Designing an antibody Fv against a lactococcin 972 family bacteriocin

The target is a lactococcin 972 family bacteriocin from Erysipelothrix: MKKNVIISCLLLTMMTGHISADSGWYNEGWSNIDFAGKACNSKTTVYSPNYEYIRTWVKMGNRRHTNTKYFPNEGDSVHTWIVGRFDQTCEYGVDADD

The starting Fv, numbered sequentially along each chain, is: VH: EVQLVQSGAEVKKPGESLKISCKGSGYTFTNYFIGWVRQMPGKGLEWMGIIDPSRGRTRYSPSFQGQVTISADKSISTAYLQWSSLKASDTAMYYCARFDNDANKYDFWGQGTLVTVSS VL: DIQMTQSPSSLSASVGDRVTITCRASQSIEDKLNWYQQKPGKAPKLLIYAADKLQSGVPSRFSGSGSGTDFTLTISSLQPEDFATYYCQQVYSLPFTFGQGTKVEVK

Here is the predicted structure of the unmutated complex.
């Protein structure tokens, strides 16, 4: 079962947050600014030991990046990020399979 | 020092059972997975399956599902690969390897166990 | 399942040559690709993980590049100890399939 939630960062320097507590995981998506540009982040934490894998993802423009933990234990987390231009939108979410 | 030490070479006949071992040392065994890889004589590497020793969870390549059993005894830091009835086509080198589930890589490998199955 | 195809199957090279080996995935695996070296009678050794990250203790003449479906392992100046067979492996999804291998031989 997979869930995708899209949170757009505001045009200012705002952080956006997303939490989805379903099927034994939650995901935090956020963005921040540094000297290299805008960084889009996704971090997923697992509360159920039953997943074959948990995969956190970010998308920024046409680029997508994931990080995956197989057979995660309760309390495990996985995080990934992309850096890009200030005018690009962050999208982030989770793929999980049990 | 991280080491995976495999059991010694085996010479068997078709129909016999076999269980080979892979003992990990120099690290916390249950923090890593163990994969098994077959290499038939003169051929490439074939991924057979993986086990999470902490909970005994396994996944097999479709080619090996039902053909072998992967297991572990975490109390002695040892993973196993076993056949209930060997075939001549099981003649191969078998490697175990430690999988780092954070970096998604096989960073340490056993020395291999040569299994020869002939009449 | 994701199929991995290496090119070439074998090549001949001299010490000092720049060697390039390619690996192609049947679908996008992002950067989830590892490279291994295997010498006759020895276990495989990890060289590169996450497409372009050098494993600890591996000489800097080895480098990896690519993302998506097309990947390259490069040896910038071949050394005598680099004659071996090289394998790529995807670790994007189970089962973690290997390429068929590329044998690098002395010319």
């Amino acid at each position: 079962m997979k869930k995708n939630v899209i949170i757009s960062c505001l045009l200012l320097t705002m952080m956006t947050g997303h939490i989805s507590a379903d099927s034994g995981w939650y995901n935090e998506g956020w963005s921040n600014i540094d000297f290299a540009g805008k960084a889009c982040n996704s971090k997923t934490t697992v509360y159920s030991p039953n997943y074959e894998y948990i995969r956190t993802w970010v998308k920024m423009g046409n680029r997508r990046h994931t990080n995956t933990k197989y057979f995660p234990n309760e309390g495990d987390s996985v995080h990934t990020w992309i850096v890009g231009r200030f005018d690009q939108t962050c999208e982030y979410g989770v793929d999980a399979d049990d | 020092e991280v080491q995976l030490v495999q059991s010694g070479a085996e010479v068997k006949k078709p129909g016999e059972s076999l269980k080979i071992s892979c003992k990990g040392s120099g690290y916390t065994f249950t923090n890593y997975f163990i994969g098994w890889v077959r290499q038939m004589p003169g051929k490439g590497l074939e991924w057979m399956g993986i086990i999470d020793p902490s909970r005994g969870r396994t996944r097999y390549s479709p080619s090996f599902q039902g053909q072998v059993t992967i297991s572990a005894d975490k109390s002695i830091s040892t993973a196993y690969l076993q056949w209930s009835s060997l075939k001549a086509s099981d003649t191969a080198m078998y490697y175990c390897a430690r999988f780092d589930n954070d970096a998604n890589k096989y960073d340490f490998w056993g020395q291999g166990t040569l299994v020869t199955v002939s009449s | 399942d994701i199929q991995m195809t290496q090119s070439p199957s074998s090549l001949s090279a001299s010490v000092g040559d720049r060697v390039t080996i390619t690996c192609r995935a049947s679908q996008s695996i992002e950067d989830k690709l590892n490279w291994y070296q295997q010498k006759p009678g020895k276990a495989p050794k990890l060289l590169i993980y996450a497409a372009d990250k050098l494993q600890s203790g591996v000489p800097s003449r080895f480098s990896g590049s690519g993302s998506g479906t097309d990947f390259t392992l490069t040896i910038s100046s071949l050394q005598p100890e680099d004659f071996a067979t090289y394998y790529c492996q995807q670790v994007y999804s189970l089962p973690f399939t290997f390429g068929q291998g590329t044998k690098v031989e002395v010319k």

The structures and binding effects here are model predictions, so experiments might show something different.

Do light-chain E30A and K32G in CDR-L1, together with light-chain Y92V in CDR-L3, leave affinity intact? No, predicted affinity drops sharply. In the starting design, light-chain E30 forms a salt bridge with target R64 and hydrogen bonds with target T66, whose backbone also bonds to light-chain K32. Light-chain Y92 lies against target R55. The mutant cannot be placed reliably on the target. Removing two polar side chains from CDR-L1 is a plausible cause, but no substitution can be singled out.

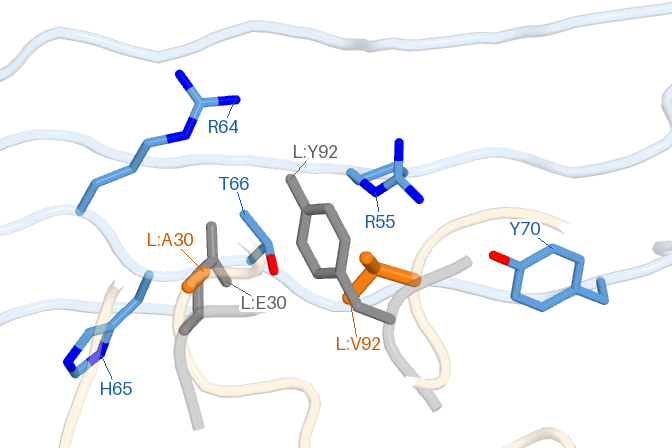
Light-chain Y92V and E30A are shown with old side chains in gray, new ones in orange, and target R55, R64, H65, T66 and Y70 in blue. The close-ups each come from a single predicted structure, whose polar contacts are dashed; the text counts only contacts that most of the models share.

Does heavy-chain D52E, in CDR-H2, hurt or help binding? Neither: predicted binding is about the same, and the starting design remains the running best. Aspartate and glutamate both rest against target F71, which suggests that an extra methylene fits but adds little.

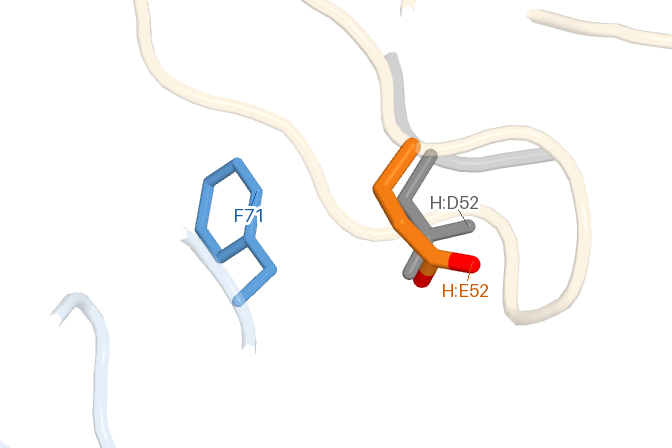
Heavy-chain D52E is shown beside target F71.

Is the mutant combining heavy-chain N101S, in CDR-H3, with light-chain E30T and S93E a weaker or stronger partner for the target? Much weaker, the prediction suggests. Heavy-chain N101 normally sits against target K69 and Y70 and bonds to the Y70 backbone, while light-chain S93 only grazes the target. No dependable complex emerges to show the new contacts. Threonine cannot keep the salt bridge from light-chain E30 to target R64, though any of the three substitutions could contribute.

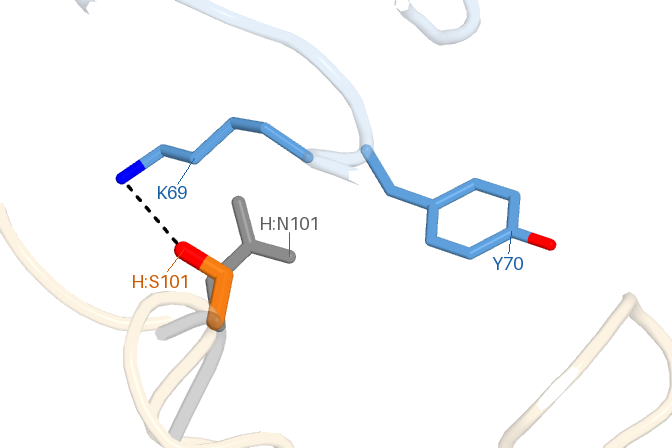
Heavy-chain N101S is shown with target K69 and Y70.

True or false: relative to the running best, heavy-chain F33W, D52W and R55Y together would favor binding? False; they are predicted to disfavor it strongly. Heavy-chain F33, in CDR-H1, contacts target Y70 and F71. Heavy-chain R55, in CDR-H2, hydrogen bonds to target N73 and to the backbone of target P49, F71 and P72. The mutant has no trustworthy bound arrangement. Three bulky rings may crowd this patch, and tyrosine is unlikely to reproduce arginine's spread of hydrogen bonds.

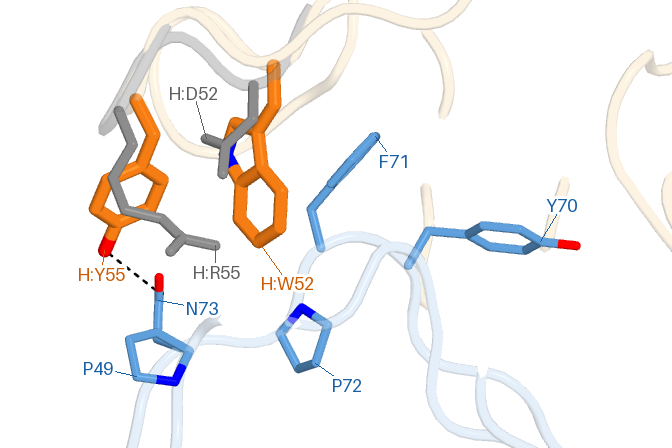
Heavy-chain R55Y and D52W are shown with target P49, Y70, F71, P72 and N73.

Relative to the running best, is the heavy-chain R57Y mutant a tighter or a looser binder? Looser, by prediction. This CDR-H2 arginine lies against target F71 and bonds to the backbone of target P49. Tyrosine keeps the packing but loses the bond, so the polar tip of arginine seems to matter. Farther away, the hydrogen bonds from light-chain D31 to target H65 and from light-chain V91 to target Y70 also disappear.

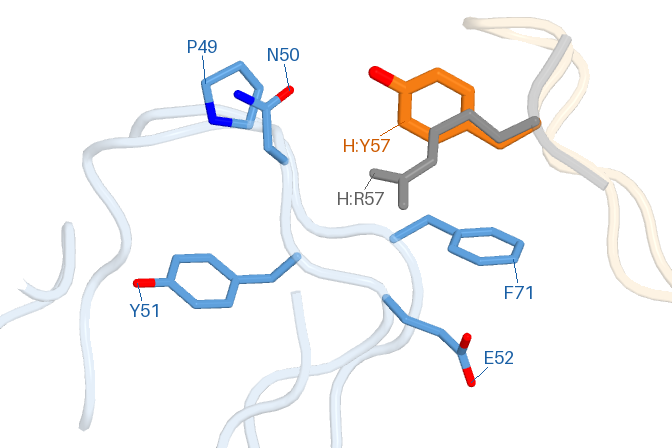
Heavy-chain R57Y is shown with target P49, N50, Y51, E52 and F71.

Does heavy-chain R57S leave affinity intact? No, computed affinity falls steeply, and the mutant's position on the target becomes uncertain. Serine can form hydrogen bonds, but it is probably too short either to reach the target backbone or to cover target F71 as arginine does.

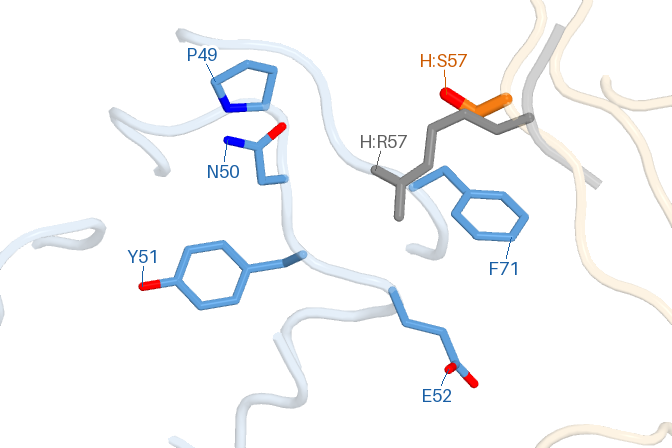
Heavy-chain R57S is shown with target P49, N50, Y51, E52 and F71.

Does heavy-chain D102Q, in CDR-H3, hurt or help binding? It hurts predicted binding badly. The aspartate forms a salt bridge with target K69, and with glutamine no reliable complex is found. Glutamine is polar but neutral and longer, which points to a need for a well-placed negative charge.

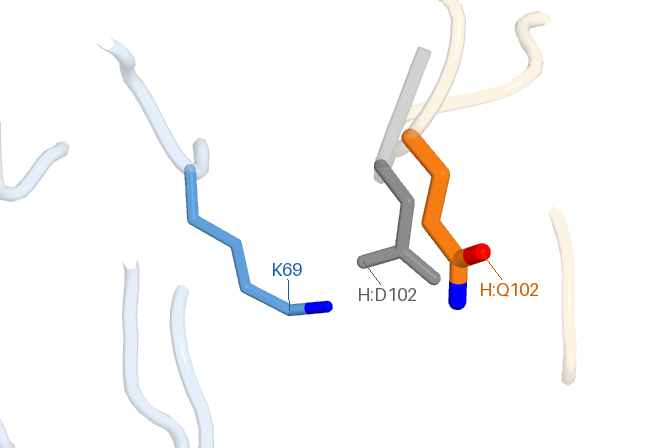
Heavy-chain D102Q is shown beside target K69.

Is the light-chain L94F mutant a weaker or stronger partner for the target? Stronger, the model indicates, and it becomes the running best. Leucine at this CDR-L3 position touches target E52 and Y70. Phenylalanine keeps both contacts and also reaches target F71, so its broad ring probably fits the target's neighboring aromatic residues more fully.

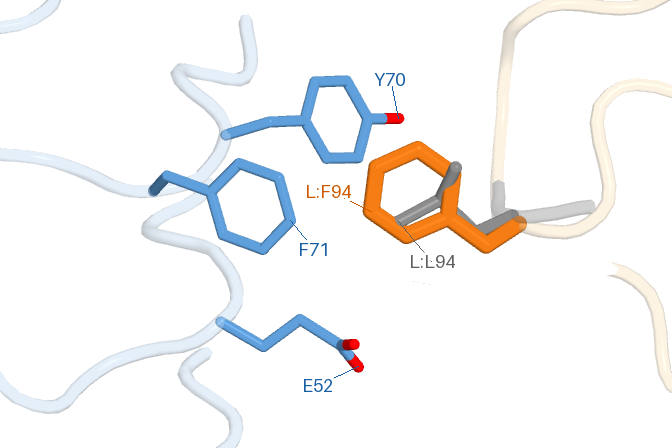
Light-chain L94F is shown with target E52, Y70 and F71.

True or false: relative to the running best, heavy-chain N101M would favor binding? False; binding is expected to suffer greatly. Asparagine rests against target Y70 and bonds to its backbone, whereas the methionine mutant yields no convincing bound structure. A likely reason is that a nonpolar side chain cannot supply a comparable hydrogen bond to the target backbone.

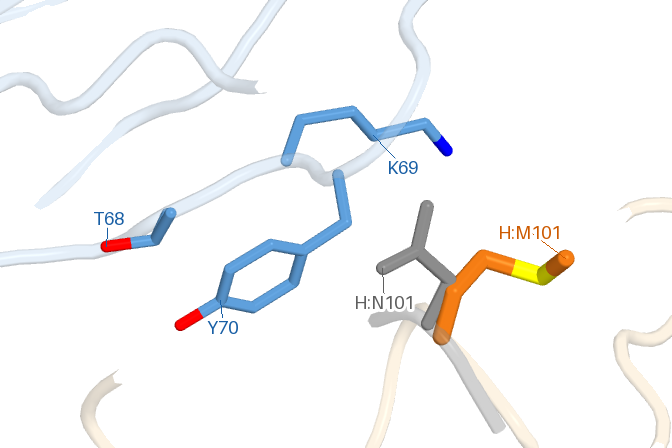
Heavy-chain N101M is shown with target T68, K69 and Y70.

Relative to the running best, is the light-chain Y92F mutant a tighter or a looser binder? Neither; modelled affinity roughly matches, and the substitution is not kept. Both rings lie against target R55, and both residues bond to target R55 and Y70 through their own backbone. The tyrosine hydroxyl appears dispensable.

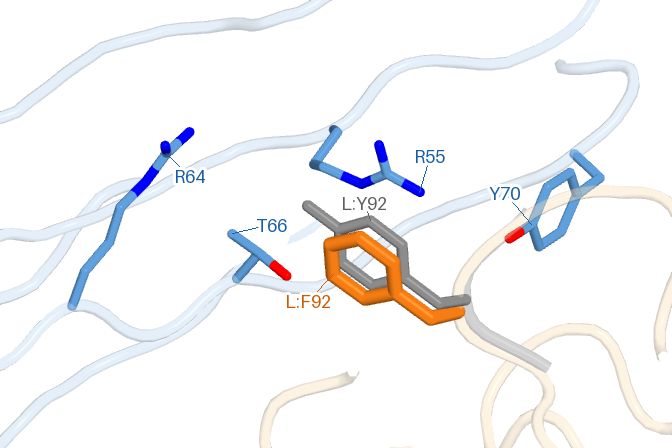
Light-chain Y92F is shown with target R55, R64, T66 and Y70.

Does light-chain Y92S leave affinity intact? No, predicted affinity actually increases, and the substitution joins light-chain L94F in the running best. Serine gives up the packing against target R55 but retains the backbone-mediated bonds to target R55 and Y70. The ring therefore seems unnecessary, although the contacts do not explain why losing it helps.

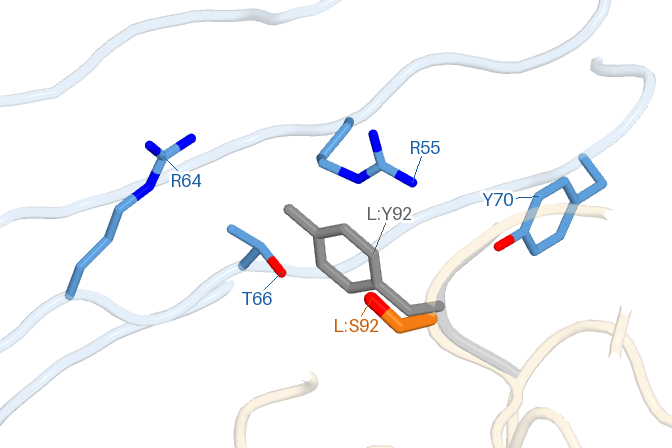
Light-chain Y92S is shown with target R55, R64, T66 and Y70.

Does heavy-chain T58I, in CDR-H2, hurt or help binding? Neither, according to the prediction, so the threonine stays. Both residues only brush target F71, and the position is probably too peripheral for added hydrophobic surface to matter.

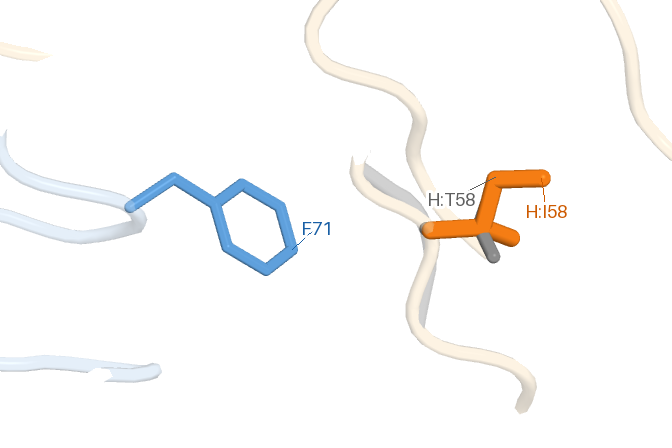
Heavy-chain T58I is shown near target F71.

Is the mutant combining heavy-chain F33S and N101K with light-chain S93G a weaker or stronger partner for the target? Stronger, as modelled, and all three substitutions enter the running best. Heavy-chain S33 loses the phenylalanine's packing against target Y70 and F71, keeping only a glancing contact with F71. Heavy-chain K101 bonds to the backbone of target F71, replacing the asparagine's contacts with target Y70. Light-chain G93 bonds through its backbone to target Y70, which the serine hardly touched.

Nearby, heavy-chain F99 and N104 now settle against target Y70, and N104 also bonds to the backbone of target T68. CDR-H3 may be shifting into a better fit, but the credit belongs to the three substitutions as a group. Unlike methionine at heavy-chain position 101, lysine can still donate a side-chain hydrogen bond.

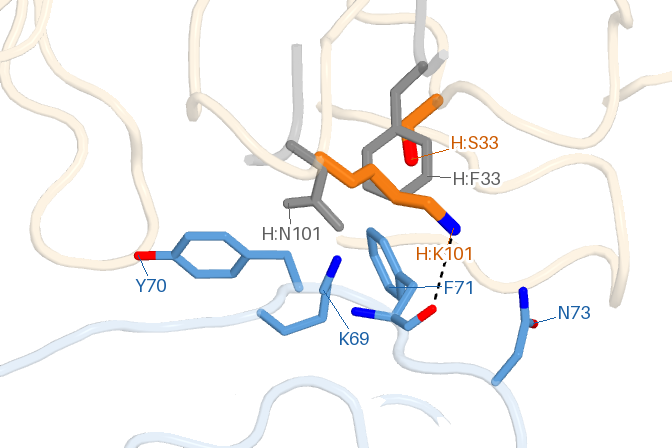
Heavy-chain N101K and F33S are shown with target K69, Y70, F71 and N73.

True or false: relative to the running best, heavy-chain N104Q would favor binding? False; it is predicted to weaken binding. Glutamine keeps the bond to the backbone of target T68 and adds one to target N67, but loses the asparagine's packing against target Y70. That packing appears to be worth more than the extra hydrogen bond.

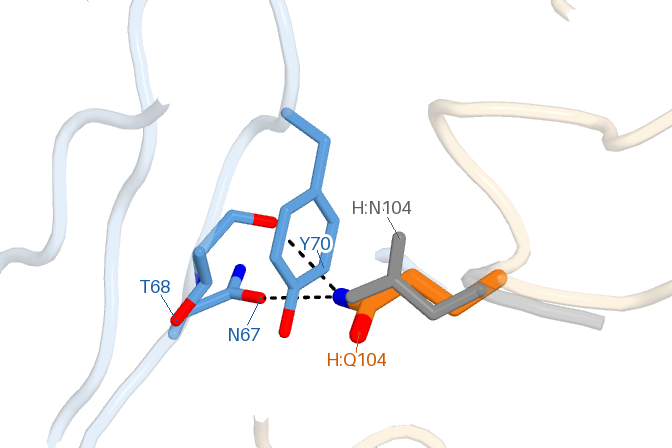
Heavy-chain N104Q is shown with target N67, T68 and Y70.

Relative to the running best, is the heavy-chain R57L mutant a tighter or a looser binder? Looser, as computed. In the running best, the arginine bonds to the backbone of target N50 and lies against target F71. Leucine touches both but makes no hydrogen bond, and a bond gained between heavy-chain R55 and the backbone of target F71 apparently does not compensate. As with tyrosine, packing alone seems insufficient here.

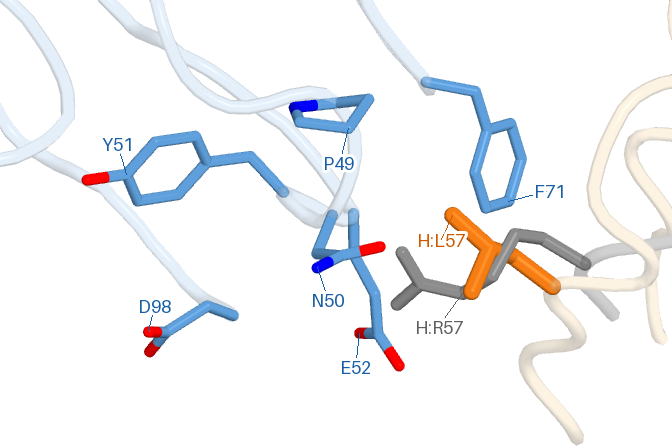
Heavy-chain R57L is shown with target P49, N50, Y51, E52, F71 and D98.

The best design overall carries heavy-chain F33S and N101K with light-chain Y92S, S93G and L94F, and is predicted to bind far better than the start. Its sequence is: VH: EVQLVQSGAEVKKPGESLKISCKGSGYTFTNYSIGWVRQMPGKGLEWMGIIDPSRGRTRYSPSFQGQVTISADKSISTAYLQWSSLKASDTAMYYCARFDKDANKYDFWGQGTLVTVSS VL: DIQMTQSPSSLSASVGDRVTITCRASQSIEDKLNWYQQKPGKAPKLLIYAADKLQSGVPSRFSGSGSGTDFTLTISSLQPEDFATYYCQQVSGFPFTFGQGTKVEVK

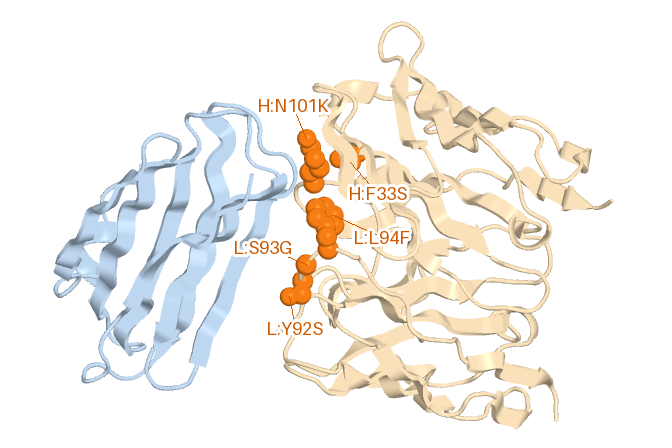
The final complex is shown with the target in pale blue, the binder in pale orange, and side chains that differ from the start as orange spheres.

The predictions favor a binder that surrounds target Y70 and F71 and hydrogen bonds to the nearby target backbone. Light-chain F94 and F96 and heavy-chain F99 supply aromatic packing, and asparagine suits heavy-chain position 104 better than the longer glutamine. The heavy chain does best with arginine at 57, which both packs and bonds, and aspartate at 102 opposite target K69. Heavy-chain R55 and R59 and light-chain E30, D31 and K32 add polar contacts, though their individual worth is untested.

Serine is favored at light-chain position 92, where the backbone makes the bonds, and light-chain G93 with heavy-chain S33 and K101 is favored as a set. The predictions argue against neutralizing heavy-chain D102, replacing heavy-chain R57, or putting methionine at heavy-chain position 101. They also disfavor the combinations that strip charged residues from CDR-L1 or load heavy-chain positions 33, 52 and 55 with large rings.